# Nanobody design against ribosomal RNA small subunit methyltransferase E

The target is ribosomal RNA small subunit methyltransferase E from Chitinophagaceae.

Target sequence: MQLPFFYINNYSPGQKSMVLDENNSRHIVQVLRMETGERLHLTDGCGHLLTAIVTNPHKKHCEVAIEHSEFIPPAHPQITIAIALLKNASRFEWFLEKATEIGVHAIVPLITDRTEKIRTKTERLQNILVSALLQSRQVWLPQLPEPAKFTDFMNGPEWQTTPQKFIAHCLEHEKASLRQQSINNNTILLIGPEGDFTTNEIGAALENGYKAVTLGETRLRSETAGVVAAVLLCIK

Starting nanobody, numbered sequentially rather than by an antibody scheme: QLQLVESGGGLVQAGGSLRLSCTASGSTQAMGWFRQGPGKEREFVAYIFVKTGETYYADSVKGRFTISRDNAKNTLYLQMNSLKSEDTAVYYCAAEPSKLDRLAVWGKGTRVTVSS

Predicted starting complex, target first:
């Protein structure tokens, strides 16, 4: 039987006890009606899996003693999906949820030439990642930076040295199959908006060492393409 | 941008010792070592959290390897003792930046060869 699993963002390795935040406290005490001596799991999203015992079932300031701390090291290779913001927020949020379940290490929202929506609710999106993390019982929360303009992303020095870089698009170009690529190092894959990348954007990516790929034989919606790419890159 | 430079790799006889270094160009919250042996997948070796100093090791290196950090020099070390031929690998430094909105960064690696 699996223990209840919660997210915390204030764990310091070596810590022996914690006071949980109000949301977790309410859920543990009021919803689950847990009492002193009952066990639960915690993760900080940074590789720790904690086993903790309720010591004070306070409705707003639940206290726990940490019995056990396990560190699960980060996986290799690390996979980044850079995907254009979508007009339909629920489709983008669906992608965030599924990519997190699959084990993507970072999701970079892009603002491309054909991106219509440029605003996000950062707290809402982070909560979606946390919910998916807990449901899939993972301990490494994907990184989700602020949206980046495509040109700023292409010129960003932190991405230029990534060993394997791919761009998925629908335009007629010489393209390799992503399925046939050997993924053995840190990888970035670009997914465009509903209207695809422009020719100029594809050209800029190719100039920056991106390889054009196809995900399959049928046309996919952006959020579907993102999930297929995540599967092909993360699941061996 | 955070950059990592490894050094200290080389050829060493079994039973010998070697110390790897990794200098980070900026702030980190955690650093570690991974390795990739011939024909093998990259595997975890050791990790250290900067703020608390807490360390973690793979079972295969516990008792033989020690991870440490010089905060003033922003340099990560891996002291490798009682080296075995199976420790032959390219060793990679990894770091998590201080800001959560940045990706983990990896070094180019330094080769360690343990001869019998």
């Amino acid at each position: 039987m699996q223990l209840p699993f919660f997210y915390i963002n204030n764990y310091s390795p070596g810590q022996k006890s914690m006071v949980l935040d109000e949301n977790n406290s309410r859920h543990i005490v009021q919803v689950l009606r847990m009492e002193t001596g009952e066990r639960l799991h915690l993760t900080d999203g940074c590789g720790h899996l904690l086993t903790a015992i309720v010591t004070n079932p306070h409705k707003k300031h639940c206290e726990v003693a940490i019995e056990h701390s396990e560190f699960i090291p980060p996986a290799h290779p690390q996979i980044t999906i850079a995907i254009a913001l979508l007009k339909n927020a629920s489709r983008f949020e669906w992608f965030l949820e599924k990519a997190t379940e699959i084990g993507v290490h970072a999701i970079v929202p892009l603002i491309t030439d054909r991106t219509e929506k440029i605003r996000t609710k950062t707290e809402r999106l982070q909560n979606i990642l946390v919910s998916a993390l807990l449901q899939s019982r993972q301990v490494w929360l994907p990184q989700l930076p602020e949206p980046a303009k495509f040109t700023d992303f292409m010129n960003g020095p932190e991405w230029q040295t990534t060993p394997q870089k791919f761009i998925a698009h629908c335009l007629e170009h010489e393209k390799a199959s992503l399925r046939q690529q050997s993924i053995n190092n840190n990888t970035i894959l670009l997914i465009g908006p509903e209207g695809d990348f422009t020719t100029n954007e594809i050209g800029a990516a190719l100039e920056n060492g991106y390889k054009a790929v196809t995900l399959g034989e049928t046309r996919l919606r952006s959020e579907t393409a993102g999930v297929v790419a995540a599967v092909l890159l993360c699941i061996k | 941008q955070l950059q990592l430079v490894e050094s200290g790799g080389g050829l060493v006889q079994a039973g010998g010792s070697l110390r790897l270094s990794c200098t980070a160009s900026g702030s980190t919250q955690a650093m570690g070592w991974f390795r990739q042996g011939p024909g093998k997948e990259r595997e975890f070796v050791a990790y250290i959290f900067v703020k608390t100093g807490e360390t973690y090791y793979a079972d295969s290196v516990k008792g033989r390897f020690t991870i440490s950090r010089d905060n003033a020099k922003n340099t990560l070390y891996l002291q490798m003792n009682s080296l075995k031929s199976e420790d032959t690998a390219v060793y990679y430094c990894a770091a998590e930046p201080s800001k959560l909105d940045r990706l983990a960064v990896w070094g180019k690696g330094t080769r360690v060869t343990v001869s019998s």

Every structure and effect on binding described here is computed, not measured.

Round 1. The binder receives methionine in place of both Phe49 and Leu103, and serine in place of Ala104. On the target, Phe49 touches Pro13, His48 and Phe71, Leu103 lies against Thr80, Ala106, Gln143 and Trp159, and Ala104 grazes Gln78 and Gln143. Provided these replacements are present, the binder's hold is predicted to loosen. No reliable pose emerges, perhaps because two packing sites change together. The starting design remains the parent sequence, which is replaced only when a variant outranks it.

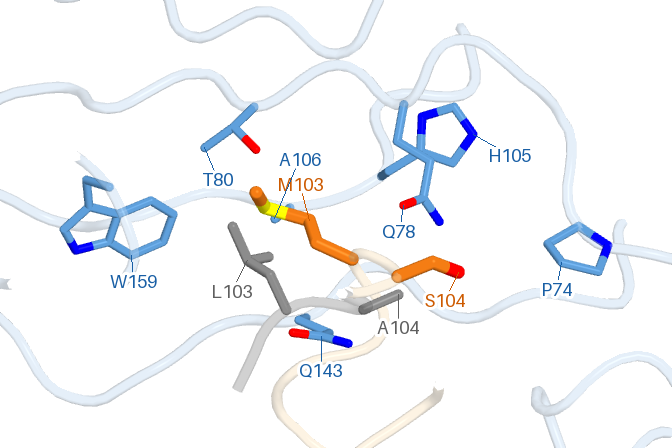
Methionine in place of Leu103 and serine in place of Ala104, overlaid on the parent pose near target Gln78 and Gln143, with old side chains gray, new ones orange and target residues blue. Only one of the repeated predictions is pictured each time, with dashes for its possible hydrogen bonds; the text goes by what most predictions agree on, which may be fewer bonds.

Round 2. Serine goes in place of Thr52, which touches target Ser12, and proline in place of Arg102, whose backbone hydrogen-bonds to target Gln143. The pair renders the binder less potent in predicted binding. Its placement is uncertain; proline may distort the loop's backbone.

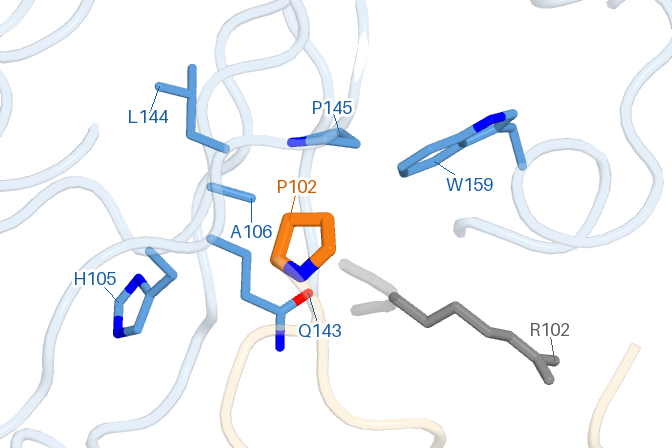
Proline in place of Arg102, overlaid on the parent pose near target Gln143 and Pro145.

Round 3. Methionine stands in place of Tyr47, which rests on target Phe71 and Pro74, and leucine in place of Arg102, the partner of target Gln143. Predicted engagement of the target wanes. Without a dependable pose, contacts cannot explain why.

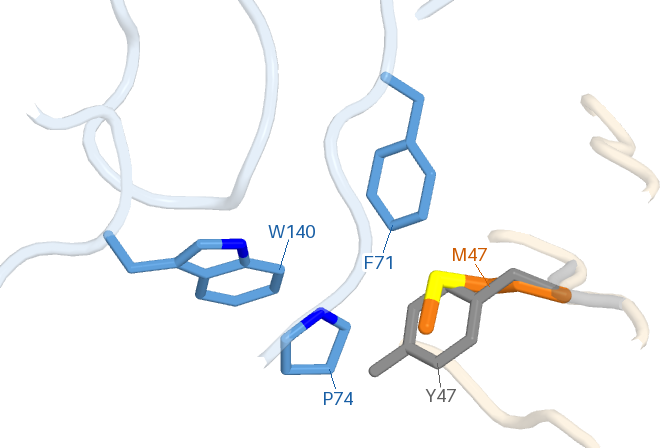
Methionine in place of Tyr47, overlaid on the parent pose near target Phe71 and Pro74.

Round 4. The binder takes phenylalanine in place of Tyr47, beside target Phe71, and leucine in place of Glu54, which touches target Pro13. Afterward, it is expected to hold on more loosely than the parent sequence. The new contacts are unresolved, and losing either the hydroxyl or the charge could matter.

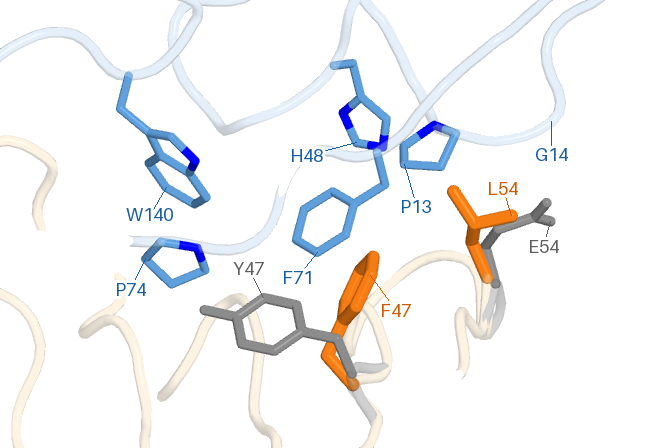
Phenylalanine in place of Tyr47 and leucine in place of Glu54, overlaid on the parent pose near target Pro13 and Phe71.

Round 5. The sole replacement is arginine in place of Tyr47, against target Phe71 and Pro74. The short version: likely worse binding, by prediction. No trustworthy pose results, but a charged group plausibly suits those two nonpolar rings poorly.

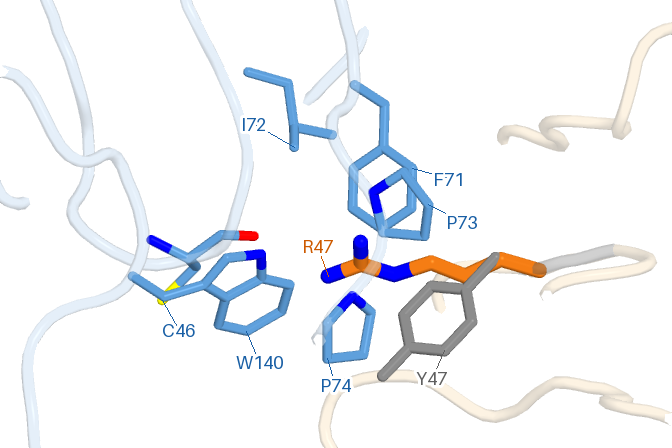
Arginine in place of Tyr47, overlaid on the parent pose near target Phe71, Pro74 and Trp140.

Round 6. Methionine goes in place of Thr52, next to target Ser12, and tyrosine in place of Arg102, bonded to target Gln143. With both present, the modelled hold loosens. The binder has no clear position, so the cause stays open.

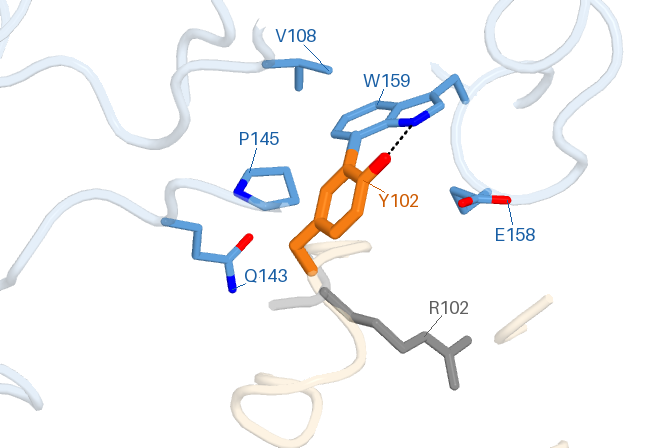
Tyrosine in place of Arg102, with target Gln143, Pro145 and Trp159.

Round 7. This variant has asparagine in place of both Thr52 and Tyr56, and threonine in place of Glu96. The old residues touch target Ser12, Phe71 and Trp140, respectively, and Tyr56 hydrogen-bonds to target His48. The replacements render the nanobody a weaker predicted binder. Its pose is unreliable, though asparagine may be too short to do both of tyrosine's jobs.

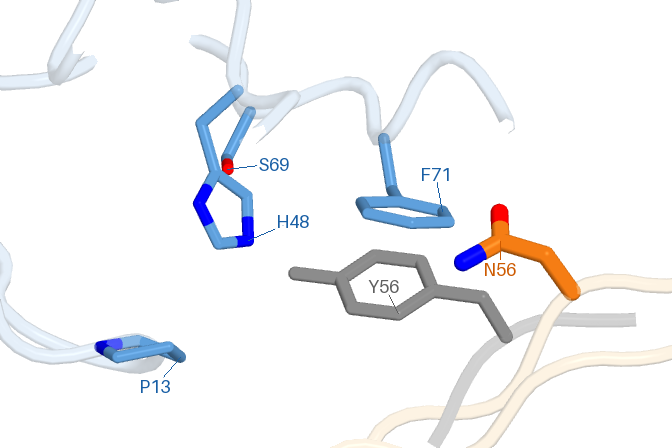
Asparagine in place of Tyr56, with target His48, Ser69 and Phe71.

Round 8. The binder carries tryptophan in place of Glu96, aspartate in place of Arg102 and asparagine in place of Leu103. Glu96 meets target Trp140, and the other two form backbone hydrogen bonds to target Gln143. Computed engagement weakens. No pose is convincing; one possible cost is putting polar asparagine against a partly nonpolar surface.

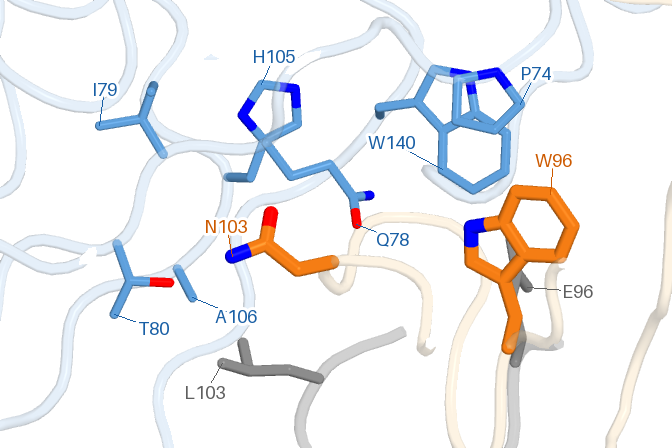
Asparagine in place of Leu103 and tryptophan in place of Glu96, overlaid on the parent pose near target Ala106 and Trp140.

Round 9. Serine comes in place of Phe49, leucine in place of Thr52 and valine in place of Glu96. The old residues' target partners include Phe71, Ser12 and Trp140, in that order. After these replacements, the predicted grip is looser than that of the parent sequence. The geometry is uncertain, but small serine probably cannot fill the space left by phenylalanine.

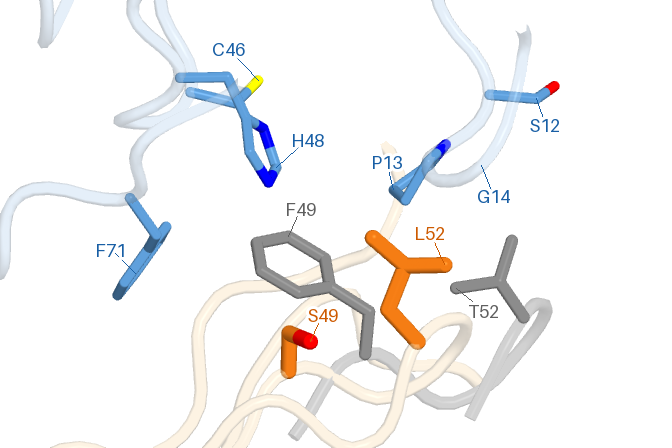
Serine in place of Phe49 and leucine in place of Thr52, with target Ser12, Pro13, His48 and Phe71.

Round 10. The replacements are asparagine in place of Thr52, by target Ser12; glutamine in place of Tyr56, by target His48 and Phe71; and tyrosine in place of Leu103, by target Ala106. In short, the prediction is poorer binding. No new contacts can be trusted, although lost ring packing at 56 or crowding at 103 could contribute.

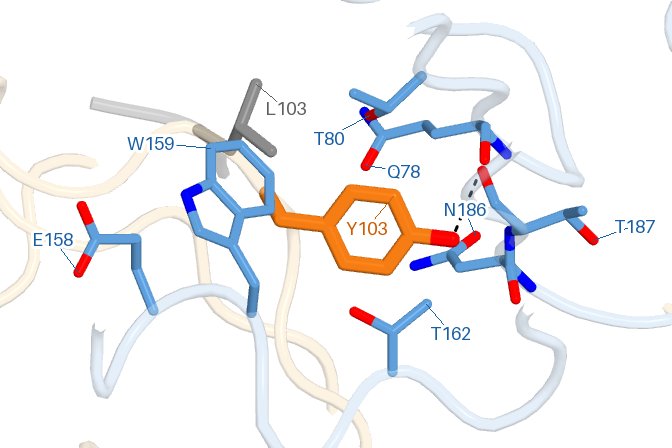
Tyrosine in place of Leu103, with target Gln78, Thr80 and Trp159.

Round 11. Phenylalanine goes in place of Tyr47, on target Phe71 and Pro74, and isoleucine in place of Thr52, on target Ser12. Provided both are present, the hold is expected to slacken. The pose is unsettled. Round 4 also removes this tyrosine's hydroxyl, but neither round tests that alone.

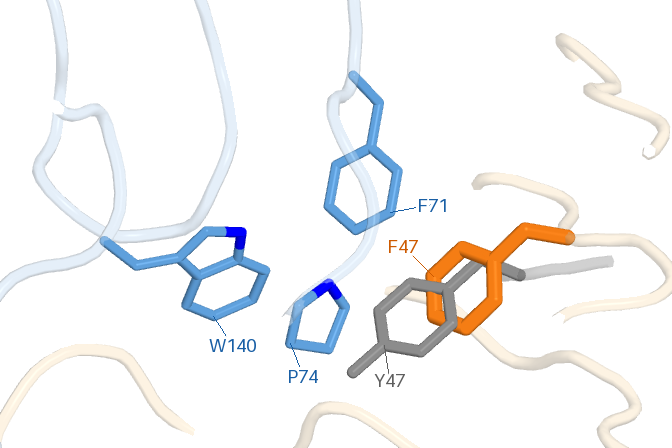
Phenylalanine in place of Tyr47, with target Phe71, Pro74 and Trp140.

Round 12. The binder receives proline in place of Leu100 and leucine in place of Ala104. Both old residues only brush target Gln143, and Ala104 also grazes target Gln78. The pair renders the binder far more potent in predicted binding. Leu104 reaches target Pro74 and forms a backbone hydrogen bond to target Gln78, while Pro100 makes little contact. Binder Leu103 gains target His105 but loses its hydrogen bond to Gln143; binder Thr52 leaves target Ser12, and binder Trp106 loses its bond to target Gln78. Leucine may fill space that alanine leaves empty, and proline may stiffen the loop, but their contributions cannot be separated. Both enter the parent sequence.

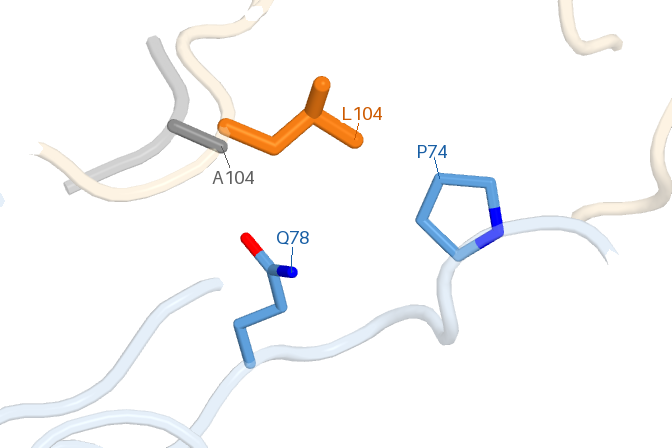
Leucine in place of Ala104, with target Pro74 and Gln78.

Round 13. Methionine stands in place of both Tyr47 and Leu104, which share target Pro74, and arginine in place of Leu103, which touches target His105, Ala106 and Gln143. Predicted engagement wanes sharply. No credible pose remains, possibly because a long, charged side chain fits badly at 103.

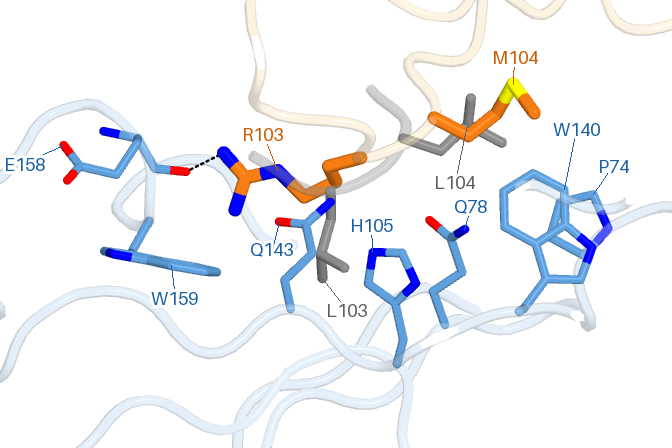
Arginine in place of Leu103 and methionine in place of Leu104, with target Pro74, His105 and Gln143.

Round 14. Isoleucine goes in place of both Phe49, against target Pro13, His48 and Phe71, and Leu104, against target Pro74. Afterward, the binder is modelled as holding far more loosely than the parent sequence. Its placement is doubtful. Both sites stay hydrophobic, so shape may be the problem: isoleucine has no ring and branches close to the backbone.

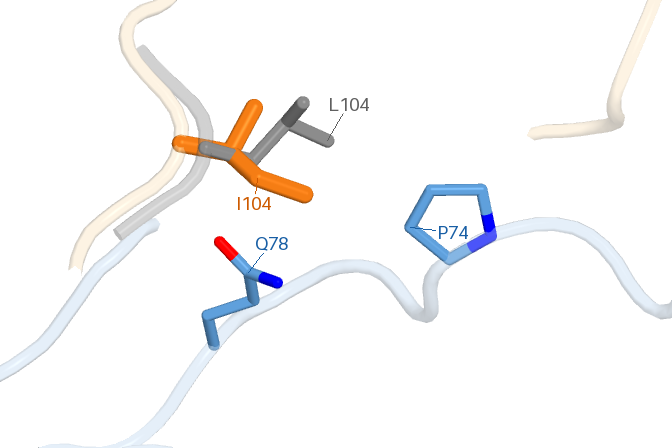
Isoleucine in place of Leu104, overlaid on the parent pose near target Pro74 and Gln78.

Round 15. The binder takes leucine in place of Tyr47, isoleucine in place of Asp101 and tyrosine in place of Leu104. On the target, Tyr47 covers Phe71 and Pro74, Asp101 skims Gln143, and Leu104 meets Pro74 and Gln78. The short version: better predicted binding. Leu47 keeps only target Phe71, while Ile101 settles against target Pro145 and Trp159. Tyr104 spans target Pro74 and Trp140, with backbone hydrogen bonds to target Gln78 and Asn186. Elsewhere, binder Thr52 bonds to the backbone of target Pro13, binder Tyr56 adds packing against target His48, and binder Gln1 moves from target Pro157 to Thr161. Broader nonpolar contact is a plausible reason, though no replacement is isolated. All three join the parent sequence.

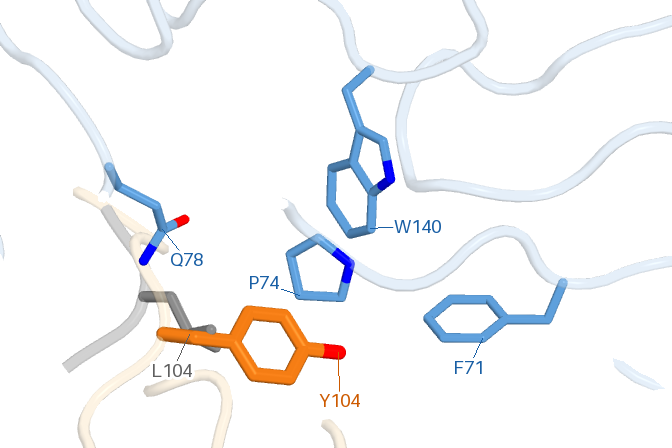
Tyrosine in place of Leu104, with target Pro74, Gln78 and Trp140.

Round 16. This variant has valine in place of Glu54, asparagine in place of Pro100 and leucine in place of Arg102. Glu54 touches target Pro13 and Gly14, Pro100 grazes target Gln143, and Arg102 bonds to that glutamine through the backbone. With all three present, the predicted hold loosens greatly. Val54 keeps target Pro13, Asn100 finds no lasting partner, Leu102 lies against target Gln143 and Pro145, and binder Phe34 loses target Pro74. The loop may be less well positioned without its proline and that hydrogen bond. The parent sequence stands.

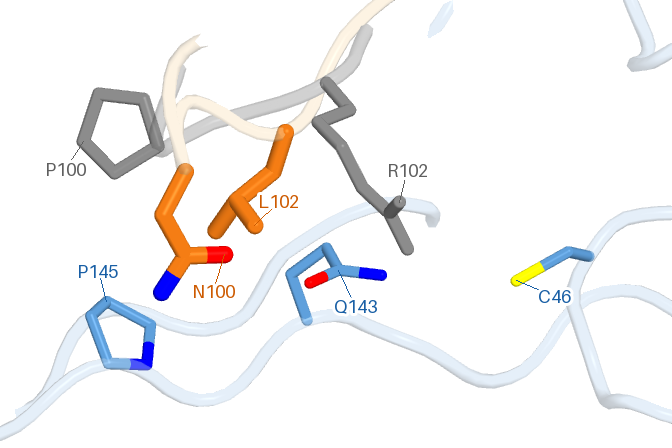
Leucine in place of Arg102 and asparagine in place of Pro100, with target Gln143 and Pro145.

Round 17. The only replacement is valine in place of Glu54, the neighbor of target Pro13 and Gly14. It renders the binder more potent in predicted binding and is kept. Val54 touches just target Pro13, whose nonpolar ring probably suits valine better than a charged glutamate. The loss in round 16 therefore seems to come from position 100, position 102 or both.

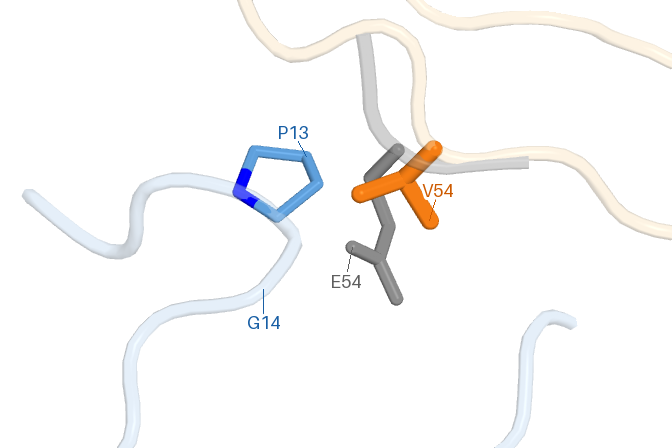
Valine in place of Glu54, with target Pro13 and Gly14.

The best design is that of round 17, which carries Leu47, Val54, Pro100, Ile101 and Tyr104. It is predicted to bind far better than the start, and its interface is modelled with confidence.

Final sequence: QLQLVESGGGLVQAGGSLRLSCTASGSTQAMGWFRQGPGKEREFVALIFVKTGVTYYADSVKGRFTISRDNAKNTLYLQMNSLKSEDTAVYYCAAEPSKPIRLYVWGKGTRVTVSS

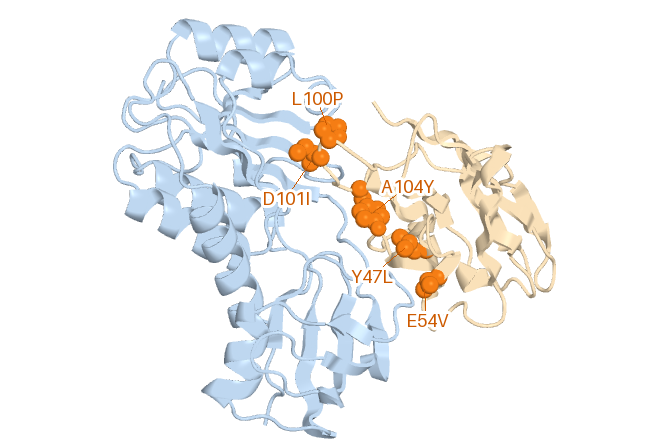
The whole final complex, with the target pale blue, the binder pale orange and side chains that differ from the start as orange spheres.

The predictions favor a binder that covers this target's exposed rings with well-fitted, largely nonpolar side chains. Binder Leu47, Phe49 and Tyr56 gather around target Phe71, with Tyr56 also hydrogen-bonding to target His48 and Ser69. Binder Phe34 and Phe44 cover target Pro73. At target Pro13, the favored binder residues are a hydrogen-bonding threonine at 52 and a compact valine at 54, the only gain isolated to one replacement.

In the binder's long loop, the predictions favor proline at 100, a hydrophobic residue at 101 for target Pro145 and Trp159, and leucine at 103 for target His105 and Ala106. They also favor a large side chain at 104, where tyrosine reaches target Pro74 and Trp140. They argue against arginine at 47. Replacing binder Phe49, Thr52, Tyr56, Glu96, Arg102 or Leu103 also looks unpromising, although that evidence comes entirely from combined replacements.